The target is Hypervirulence associated protein TUDOR domain-containing protein.

Target sequence: MAFSEGTHVTFTNSTGGEEVGVVQSHSGGQYTIQRKNGSTVTVSEGSVKELKVTSGQKDNCPVVGTA

Starting minibinder: SIDYKLLAELVDFYFVLFRRYVRKRKVRRARRAFRMIIRILRENIKERRFVRLVKRKLRRNRRRLKRLLKKTKSKRLKRYIRRLLRIIKRVLKA

In silico complex, binder last:
């Protein structure tokens, strides 16, 4: 199943480490991913995993608030 | 299961994007990054492990945002920076 643009993912970077990024596109079995440093990388779709961003509980207290 | 170390890295990711978009005067993209930071914090702040990890990122970004605020001329972008600083203050006190 393909991850859409905007999906938060992890991928294996060029040093072998696990790195976070945001999917920009998917084509030909590869994802183009935006990196923190401002560059993009193209990686095999098999090396990309979804990063879940919620624990299933929302902060209902005013510490964070709504933007 | 959620990897809270990577989730804290994602928060830092959006702080870097936010600062970059502020410097480039990209208001809509800065707002989007701002909203993502808030969402991730709000949805995970009750998880003790996440809070411990994200506080370290928040302290570093607090200093960077204070410096950025001094250099930012747009009133709208300044407002987003100040809102992030207030939220960081609240999370660090909790």
């Amino acid at each position: 199943m393909a991850f859409s643009e905007g999906t938060h993912v992890t991928f294996t970077n060029s040093t072998g480490g696990e790195e976070v990024g945001v999917v920009q596109s998917h084509s030909g079995g590869q994802y183009t991913i935006q990196r923190k440093n401002g560059s993009t990388v193209t990686v095999s779709e098999g090396s990309v995993k979804e990063l879940k961003v919620t624990s299933g509980q929302k902060d209902n207290c005013p510490v964070v608030g709504t933007a | 299961s959620i990897d809270y170390k990577l989730l804290a890295e994602l928060v830092d990711f959006y702080f870097v994007l936010f600062r970059r978009y502020v410097r480039k005067r990209k208001v809509r993209r800065a707002r989007r990054a701002f909203r993502m930071i808030i969402r991730i914090l709000r949805e995970n702040i009750k998880e003790r492990r996440f809070v411990r990890l994200v506080k370290r990122k928040l302290r570093r970004n607090r200093r960077r945002l204070k410096r950025l605020l001094k250099k930012t001329k747009s009133k709208r972008l300044k407002r987003y920076i100040r809102r992030l600083l207030r939220i960081i203050k609240r999370v660090l006190k909790a």

All structures and outcomes here are computed predictions, and none has been tested by experiment.

Arg90, in the binder's fourth helix, rests against target Val63. What does Arg90Tyr do?

Prediction: The replacement is tolerated, ranking about level with the starting design, which stays the running best. The tyrosine lies against target Cys61 instead, so one contact seems to be traded for another of similar value.

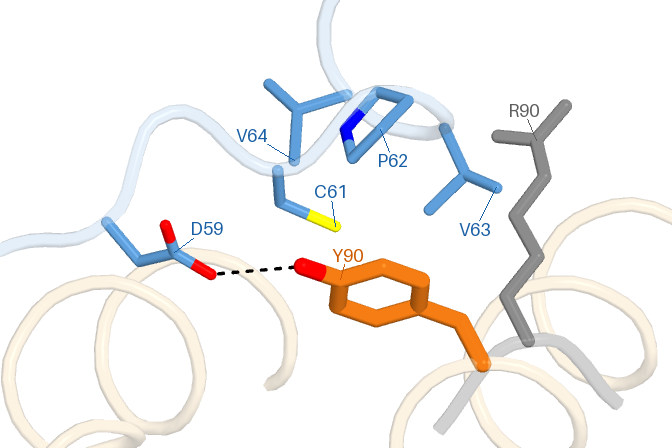
Arg90Tyr near target Cys61, Pro62 and Val63, with the old side chain in gray, the new one in orange and target residues in blue. These views use one predicted model apiece and draw its polar contacts as dashes; the discussion ignores those that don't recur across predictions.

Ile38, in the binder's second helix, touches target Ala67. How does the smaller, more polar Ile38Thr fare?

Prediction: The ranking hardly moves, and the running best stands. Thr38 has no lasting contact with the target, but the binder shifts and its Arg32 meets target Val63, which may offset the loss.

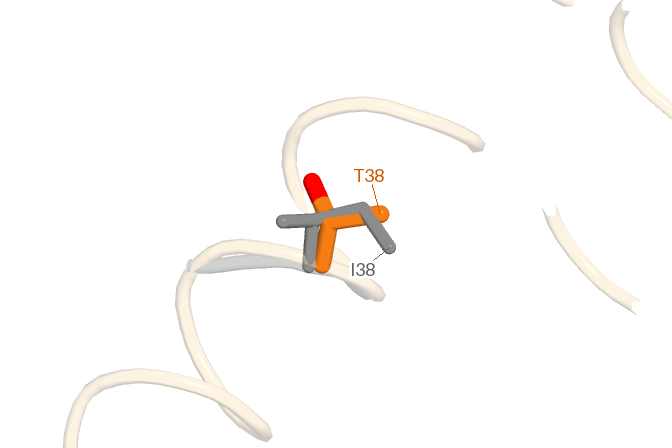
Ile38Thr, with the old binder overlaid on the new pose and no target residue near enough to draw.

Binder Asn44, in the second helix, only grazes target Val53 and Thr54. What follows when Asn44Asp adds a negative charge?

Prediction: The modelled interface deteriorates. Asp44 forms a hydrogen bond to target Thr54, but the binder moves and its Phe13 loses contact with target Gln34. The new bond apparently does not repay the cost of the rearrangement.

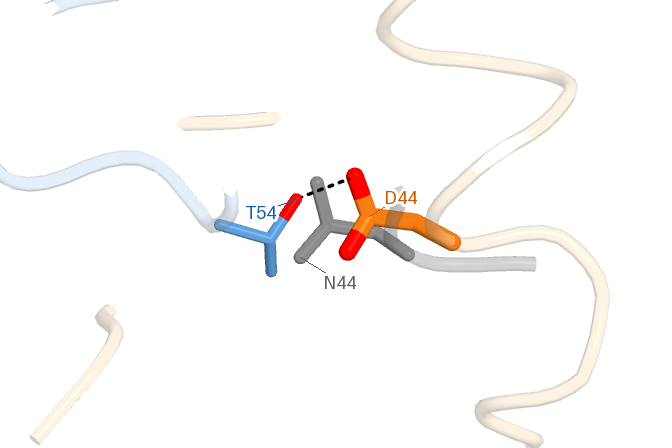
Asn44Asp beside target Thr54, with the old binder overlaid on the new pose.

Next door, binder Glu43 leans on target Thr54. What is the effect of shortening it with Glu43Ala?

Prediction: This candidate ranks lower. Alanine only brushes target Thr54 and Ser55, which suggests that the longer side chain supplies useful reach toward this target loop.

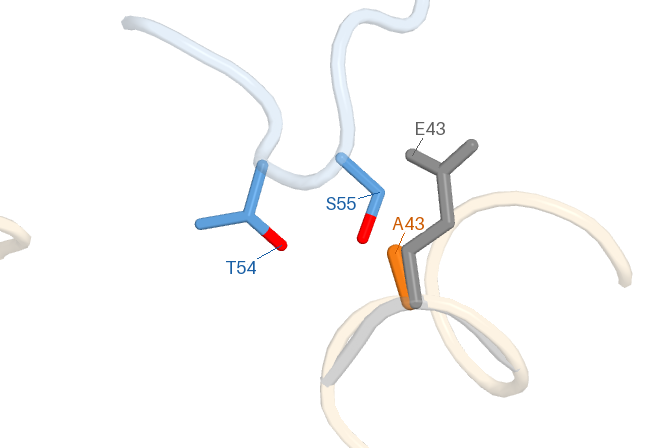
Glu43Ala near target Thr54 and Ser55, with the old binder overlaid on the new pose.

Leu10, in the binder's first helix, sits against target His8 and Leu51. How does the interface respond to Leu10Arg?

Prediction: The replacement is predicted to be severely damaging. The binder can no longer be placed reliably, so its contacts cannot be read. A long, charged side chain probably fits poorly where leucine offered a compact, nonpolar surface.

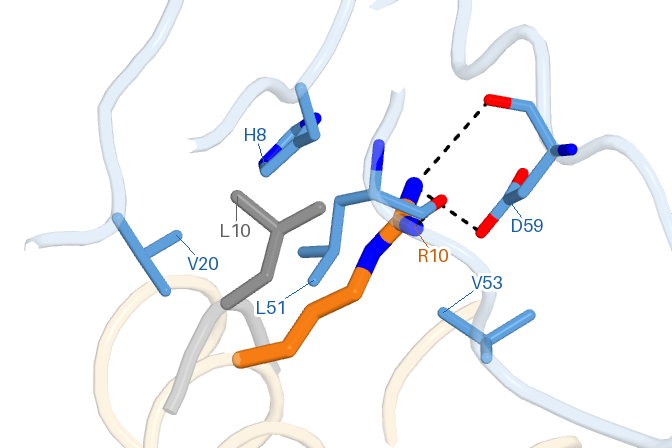
Leu10Arg among target His8, Val20, Leu51 and Val53.

What about Leu10Tyr, which puts an uncharged aromatic ring in place of the same leucine between target His8 and Leu51?

Prediction: This candidate also ranks far lower, again with no dependable placement on the target. Charge alone therefore cannot explain the position's sensitivity, and the ring's bulk or its polar hydroxyl may be at fault.

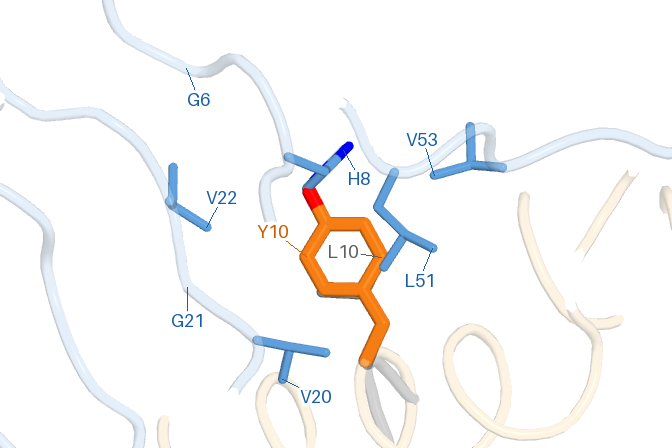
Leu10Tyr overlaid on the earlier design's pose, near target His8, Val20, Val22 and Leu51.

Binder Tyr14, one helical turn along, both lies against target His8 and hydrogen-bonds to it. Tyr14Thr keeps a hydroxyl and removes the ring. What is the result?

Prediction: A weaker binder is expected. Threonine scarcely reaches target His8, and binder Phe13 parts from target Gln34. The ring likely serves both as a packing surface and as a spacer that carries the hydroxyl to its partner.

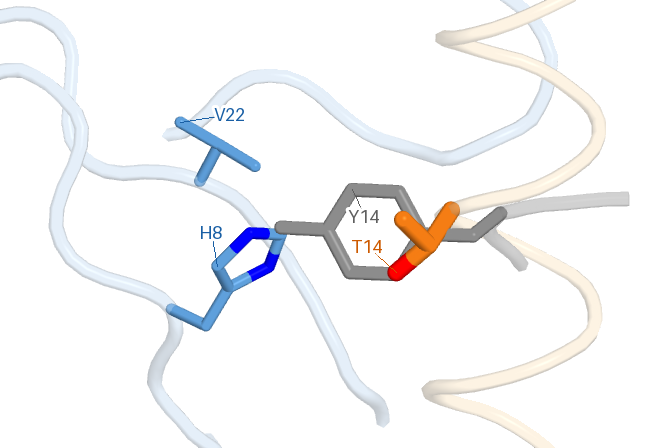
Tyr14Thr beside target His8 and Val22.

Leu7, in the binder's first helix, contacts target Val53. Where does Leu7Glu rank?

Prediction: It falls far below the running best, and no reliable bound arrangement emerges. A carboxylate is costly to strip of water, and a valine offers it nothing in return, a plausible reason for the drop.

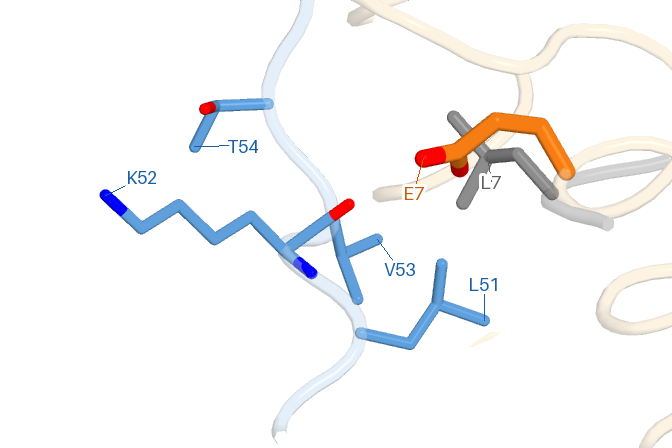
Leu7Glu near target Leu51, Lys52, Val53 and Thr54.

Leu7Ala shrinks that same leucine facing target Val53 while keeping it nonpolar. How does it compare with the running best?

Prediction: It ranks lower, though less drastically than the glutamate. Ala7 still touches target Val53, now joined by binder Leu10, but binder Leu6 loses target Glu18 and Val20. Leucine's bulk at position 7 may help seat the helix.

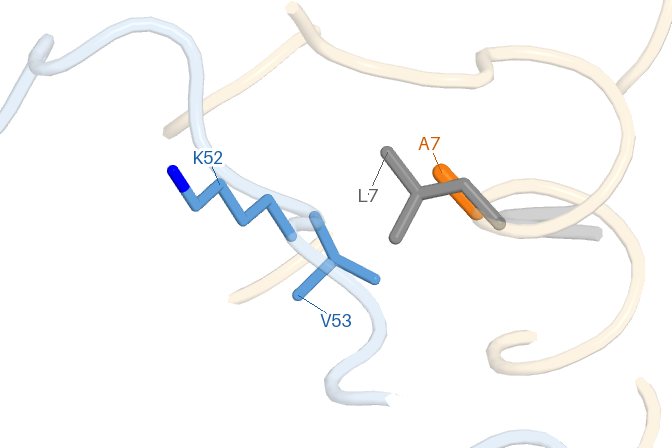
Leu7Ala beside target Lys52 and Val53.

Binder Glu9, also in the first helix, forms a salt bridge with target Lys36. What happens with Glu9Ala?

Prediction: The modelled interface deteriorates. The bridge is gone, and alanine only skims target Val20. Binder Asp3 no longer sits close to the like charge of target Glu18, but that relief seems too small to compensate.

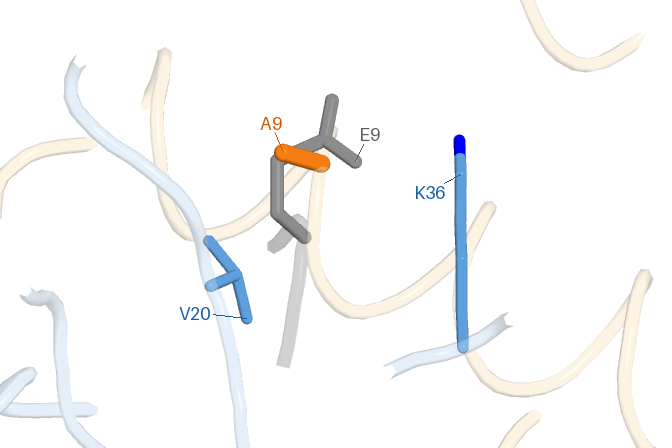
Glu9Ala near target Val20 and Lys36.

Returning to binder Leu10 and its contacts with target His8 and Leu51, what does the small, nonpolar Leu10Ala do?

Prediction: It is expected to be a weaker binder. Ala10 touches target Val20 instead, while binder Leu6 loses target Leu51 and binder Phe13 loses target Gln34. Alanine probably fits the site without filling it, a milder problem than arginine or tyrosine poses.

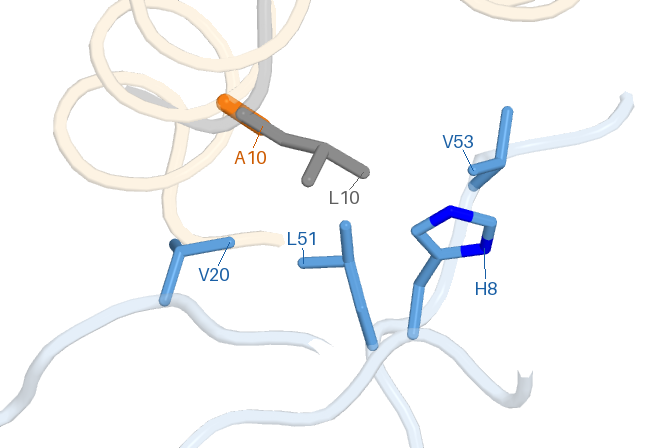
Leu10Ala among target His8, Val20, Leu51 and Val53.

Met36 reaches from the binder's second helix to target His8. How does Met36Asn fare?

Prediction: The replacement is predicted to be damaging. The shorter, polar asparagine makes only marginal contact with target His8, so methionine's length and flexible, nonpolar surface appear useful for covering that ring.

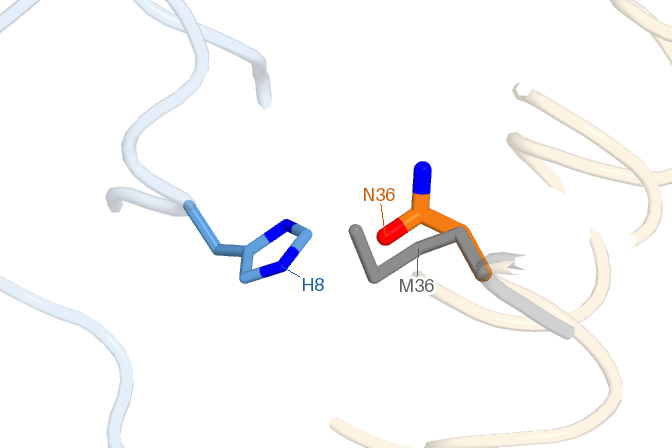
Met36Asn beside target His8.

Arg20, in the binder's first helix, hydrogen-bonds to the backbone of target Lys36. What comes of Arg20Asn?

Prediction: It is tolerated, with essentially no change in rank, and the starting design remains the running best. Asn20 holds no consistent contact. Elsewhere, binder Lys46 gains a salt bridge with target Asp59, and binder Glu43 moves from target Thr54 to Lys58, perhaps balancing the lost bond.

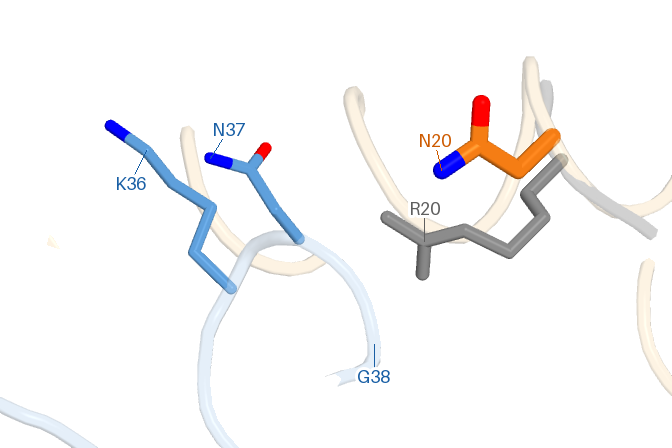
Arg20Asn near target Lys36, Asn37 and Gly38.

Leu10His offers a smaller ring than tyrosine in place of the leucine that meets target His8 and Leu51. What is the outcome?

Prediction: A much weaker binder is expected, with no trustworthy position on the target. Taken together, arginine, tyrosine, alanine and histidine suggest that this site needs both aliphatic character and roughly leucine's size.

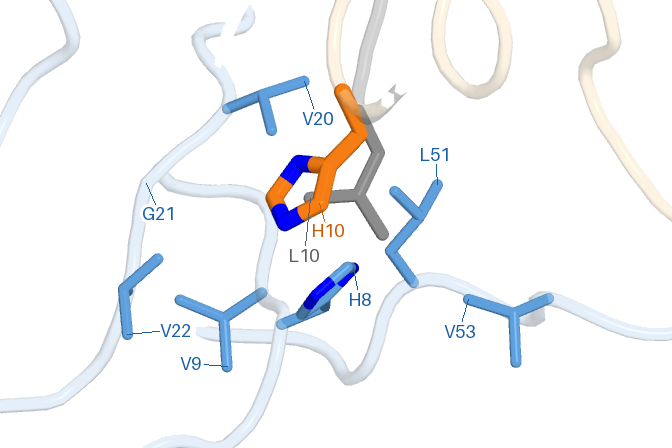
Leu10His among target His8, Val20, Val22 and Leu51.

Ile87, in the binder's fourth helix, rests on target Val64. What does the polar replacement Ile87Gln do?

Prediction: The modelled interface improves, and this candidate becomes the running best. Gln87 itself has no persistent target contact, but the binder settles differently. Its Leu10 gains target Val53, its Tyr14 gains target Cys61, and its Tyr21 hydrogen-bonds to target Thr66. Binder Asp3 moves away from target Glu18, while binder Phe13 and Glu43 give up target Gln34 and Thr54, respectively. The benefit looks indirect, as if releasing one contact allows a better overall fit.

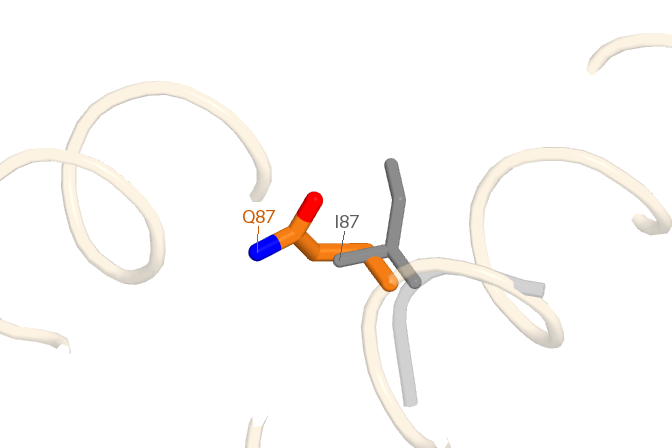
Ile87Gln, with the old binder overlaid on the new pose and no target residue near enough to draw.

With Gln87 carried forward, what is the effect of Arg20Glu, which reverses the charge of the binder residue seen bonding to the backbone of target Lys36?

Prediction: The candidate ranks far lower. Glu20 finds no stable partner, binder Tyr21 loses target Thr66, and binder Arg32 loses target Val63. Since asparagine is tolerated in the starting design, the missing bond is unlikely to be the whole cause. A negative charge may be unwelcome near the target's backbone carbonyls, although the two replacements are made in different backgrounds.

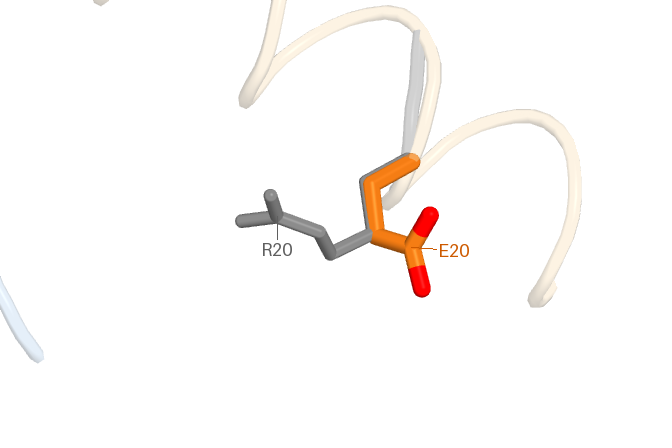
Arg20Glu, with the old binder overlaid on the new pose and no target residue near enough to draw.

Leu6, early in the binder's first helix, touches target Thr10, Glu18, Val20 and Leu51. What happens when Leu6Gly removes its side chain?

Prediction: The replacement is predicted to be advantageous and joins Gln87 in the running best. Gly6 only grazes target Val20 and Leu51, while binder Asp3 now lies against that leucine. Binder Ile2 and Leu10 lose target Thr54 and Val53, respectively. These contacts, mostly losses, do not explain the gain.

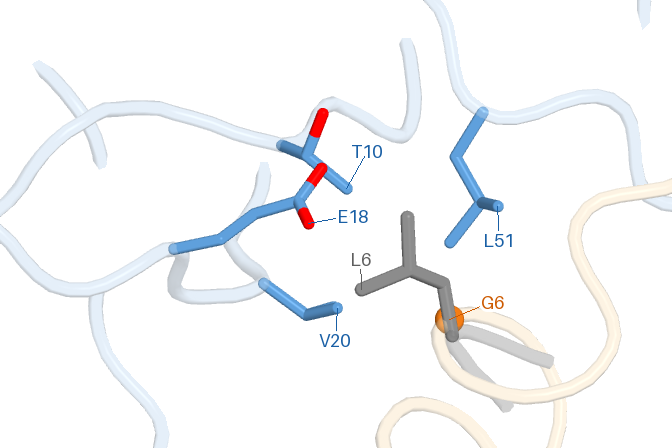
Leu6Gly near target Thr10, Glu18, Val20 and Leu51.

Leu17, further along the binder's first helix, makes only glancing contact with target Gln34 and Val63. How does Leu17Trp fare?

Prediction: A stronger binder is expected, and Trp17 is carried forward with Gly6 and Gln87. The tryptophan presses against target Gln34, Gly38, Val63 and Thr66 and hydrogen-bonds to the backbone of target Arg35. Binder Tyr21 gains target Pro62 but loses its bond to target Thr66, and binder Arg29 and Arg32 leave target Val63. The large ring probably fills space that leucine leaves open, linking two stretches of the target.

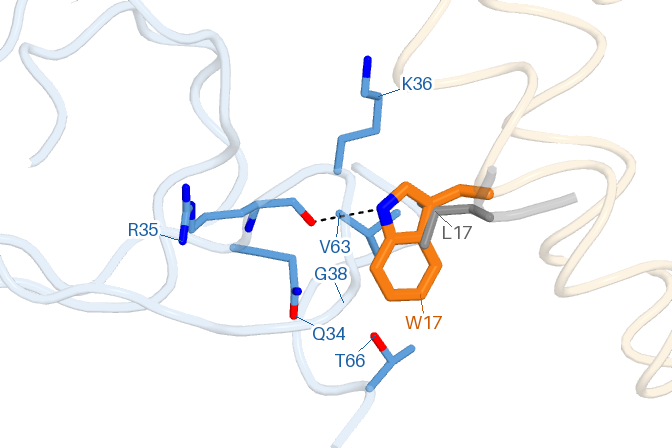
Leu17Trp among target Gln34, Arg35, Gly38, Val63 and Thr66.

Ala33, in the binder's second helix, lies just within reach of target Pro62. What does the bulkier Ala33Ile do?

Prediction: The modelled interface deteriorates sharply, so the running best is unchanged. Ile33 meets target Val63, and binder Asp3 and Phe13 gain contacts with target Lys52 and Gln34, respectively, but binder Tyr21 loses target Pro62. The added bulk may displace this target loop, though the contacts alone do not account for so large a drop.

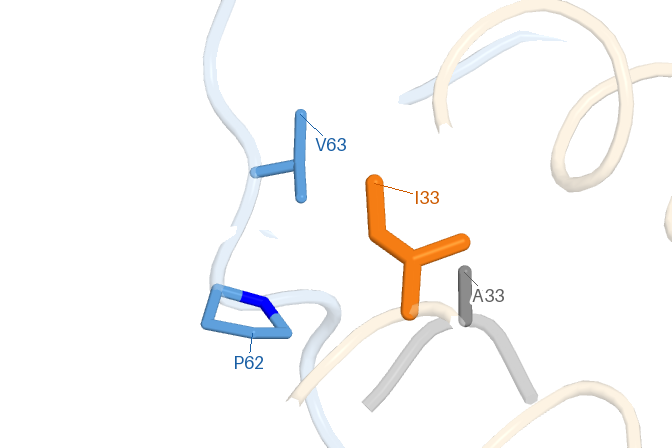
Ala33Ile beside target Pro62 and Val63.

The best design overall is Leu6Gly + Leu17Trp + Ile87Gln. It ranks far higher than the starting design, and its interface is predicted with confidence.

Final sequence: SIDYKGLAELVDFYFVWFRRYVRKRKVRRARRAFRMIIRILRENIKERRFVRLVKRKLRRNRRRLKRLLKKTKSKRLKRYIRRLLRQIKRVLKA

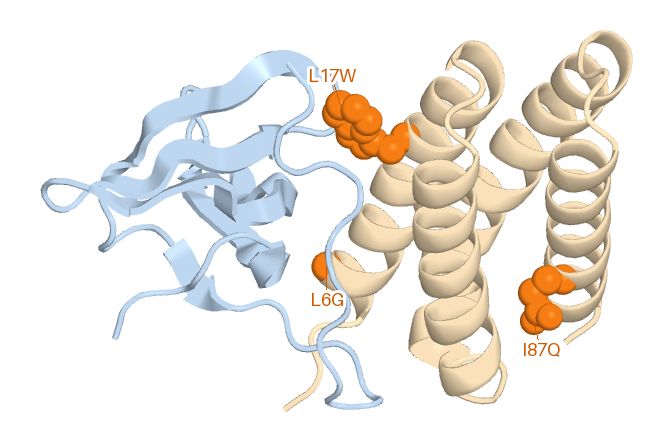
The whole final complex, with the target in pale blue, the binder in pale orange and the side chains changed by Leu6Gly + Leu17Trp + Ile87Gln as orange spheres.

The predictions favor a binder whose first helix carries the interface. They prefer leucine at binder positions 7 and 10, by the patch formed by target His8, Val20, Leu51 and Val53. Target His8 is best served by a hydrogen-bonding aromatic at binder position 14 and a long, nonpolar side chain at 36. Tryptophan suits binder position 17, where it spans the target's Gln34 region and the loop holding Val63 and Thr66. Glutamate is preferred to alanine at binder positions 9 and 43. In the final model, binder Asp12 pairs with target Lys36 and binder Arg39 with target Asp59, while binder Phe13 and Tyr21 add aromatic packing, though no replacement tests these residues.

The predictions disfavor charged or ring-shaped side chains at binder position 10, negative charge at 7, 20 or 44, isoleucine's bulk at 33, and shorter side chains at 7, 10, 14 or 36. They do not reward every hydrophobic contact, however: glycine at binder position 6 and glutamine at 87 are both favored over nonpolar residues that touch the target more.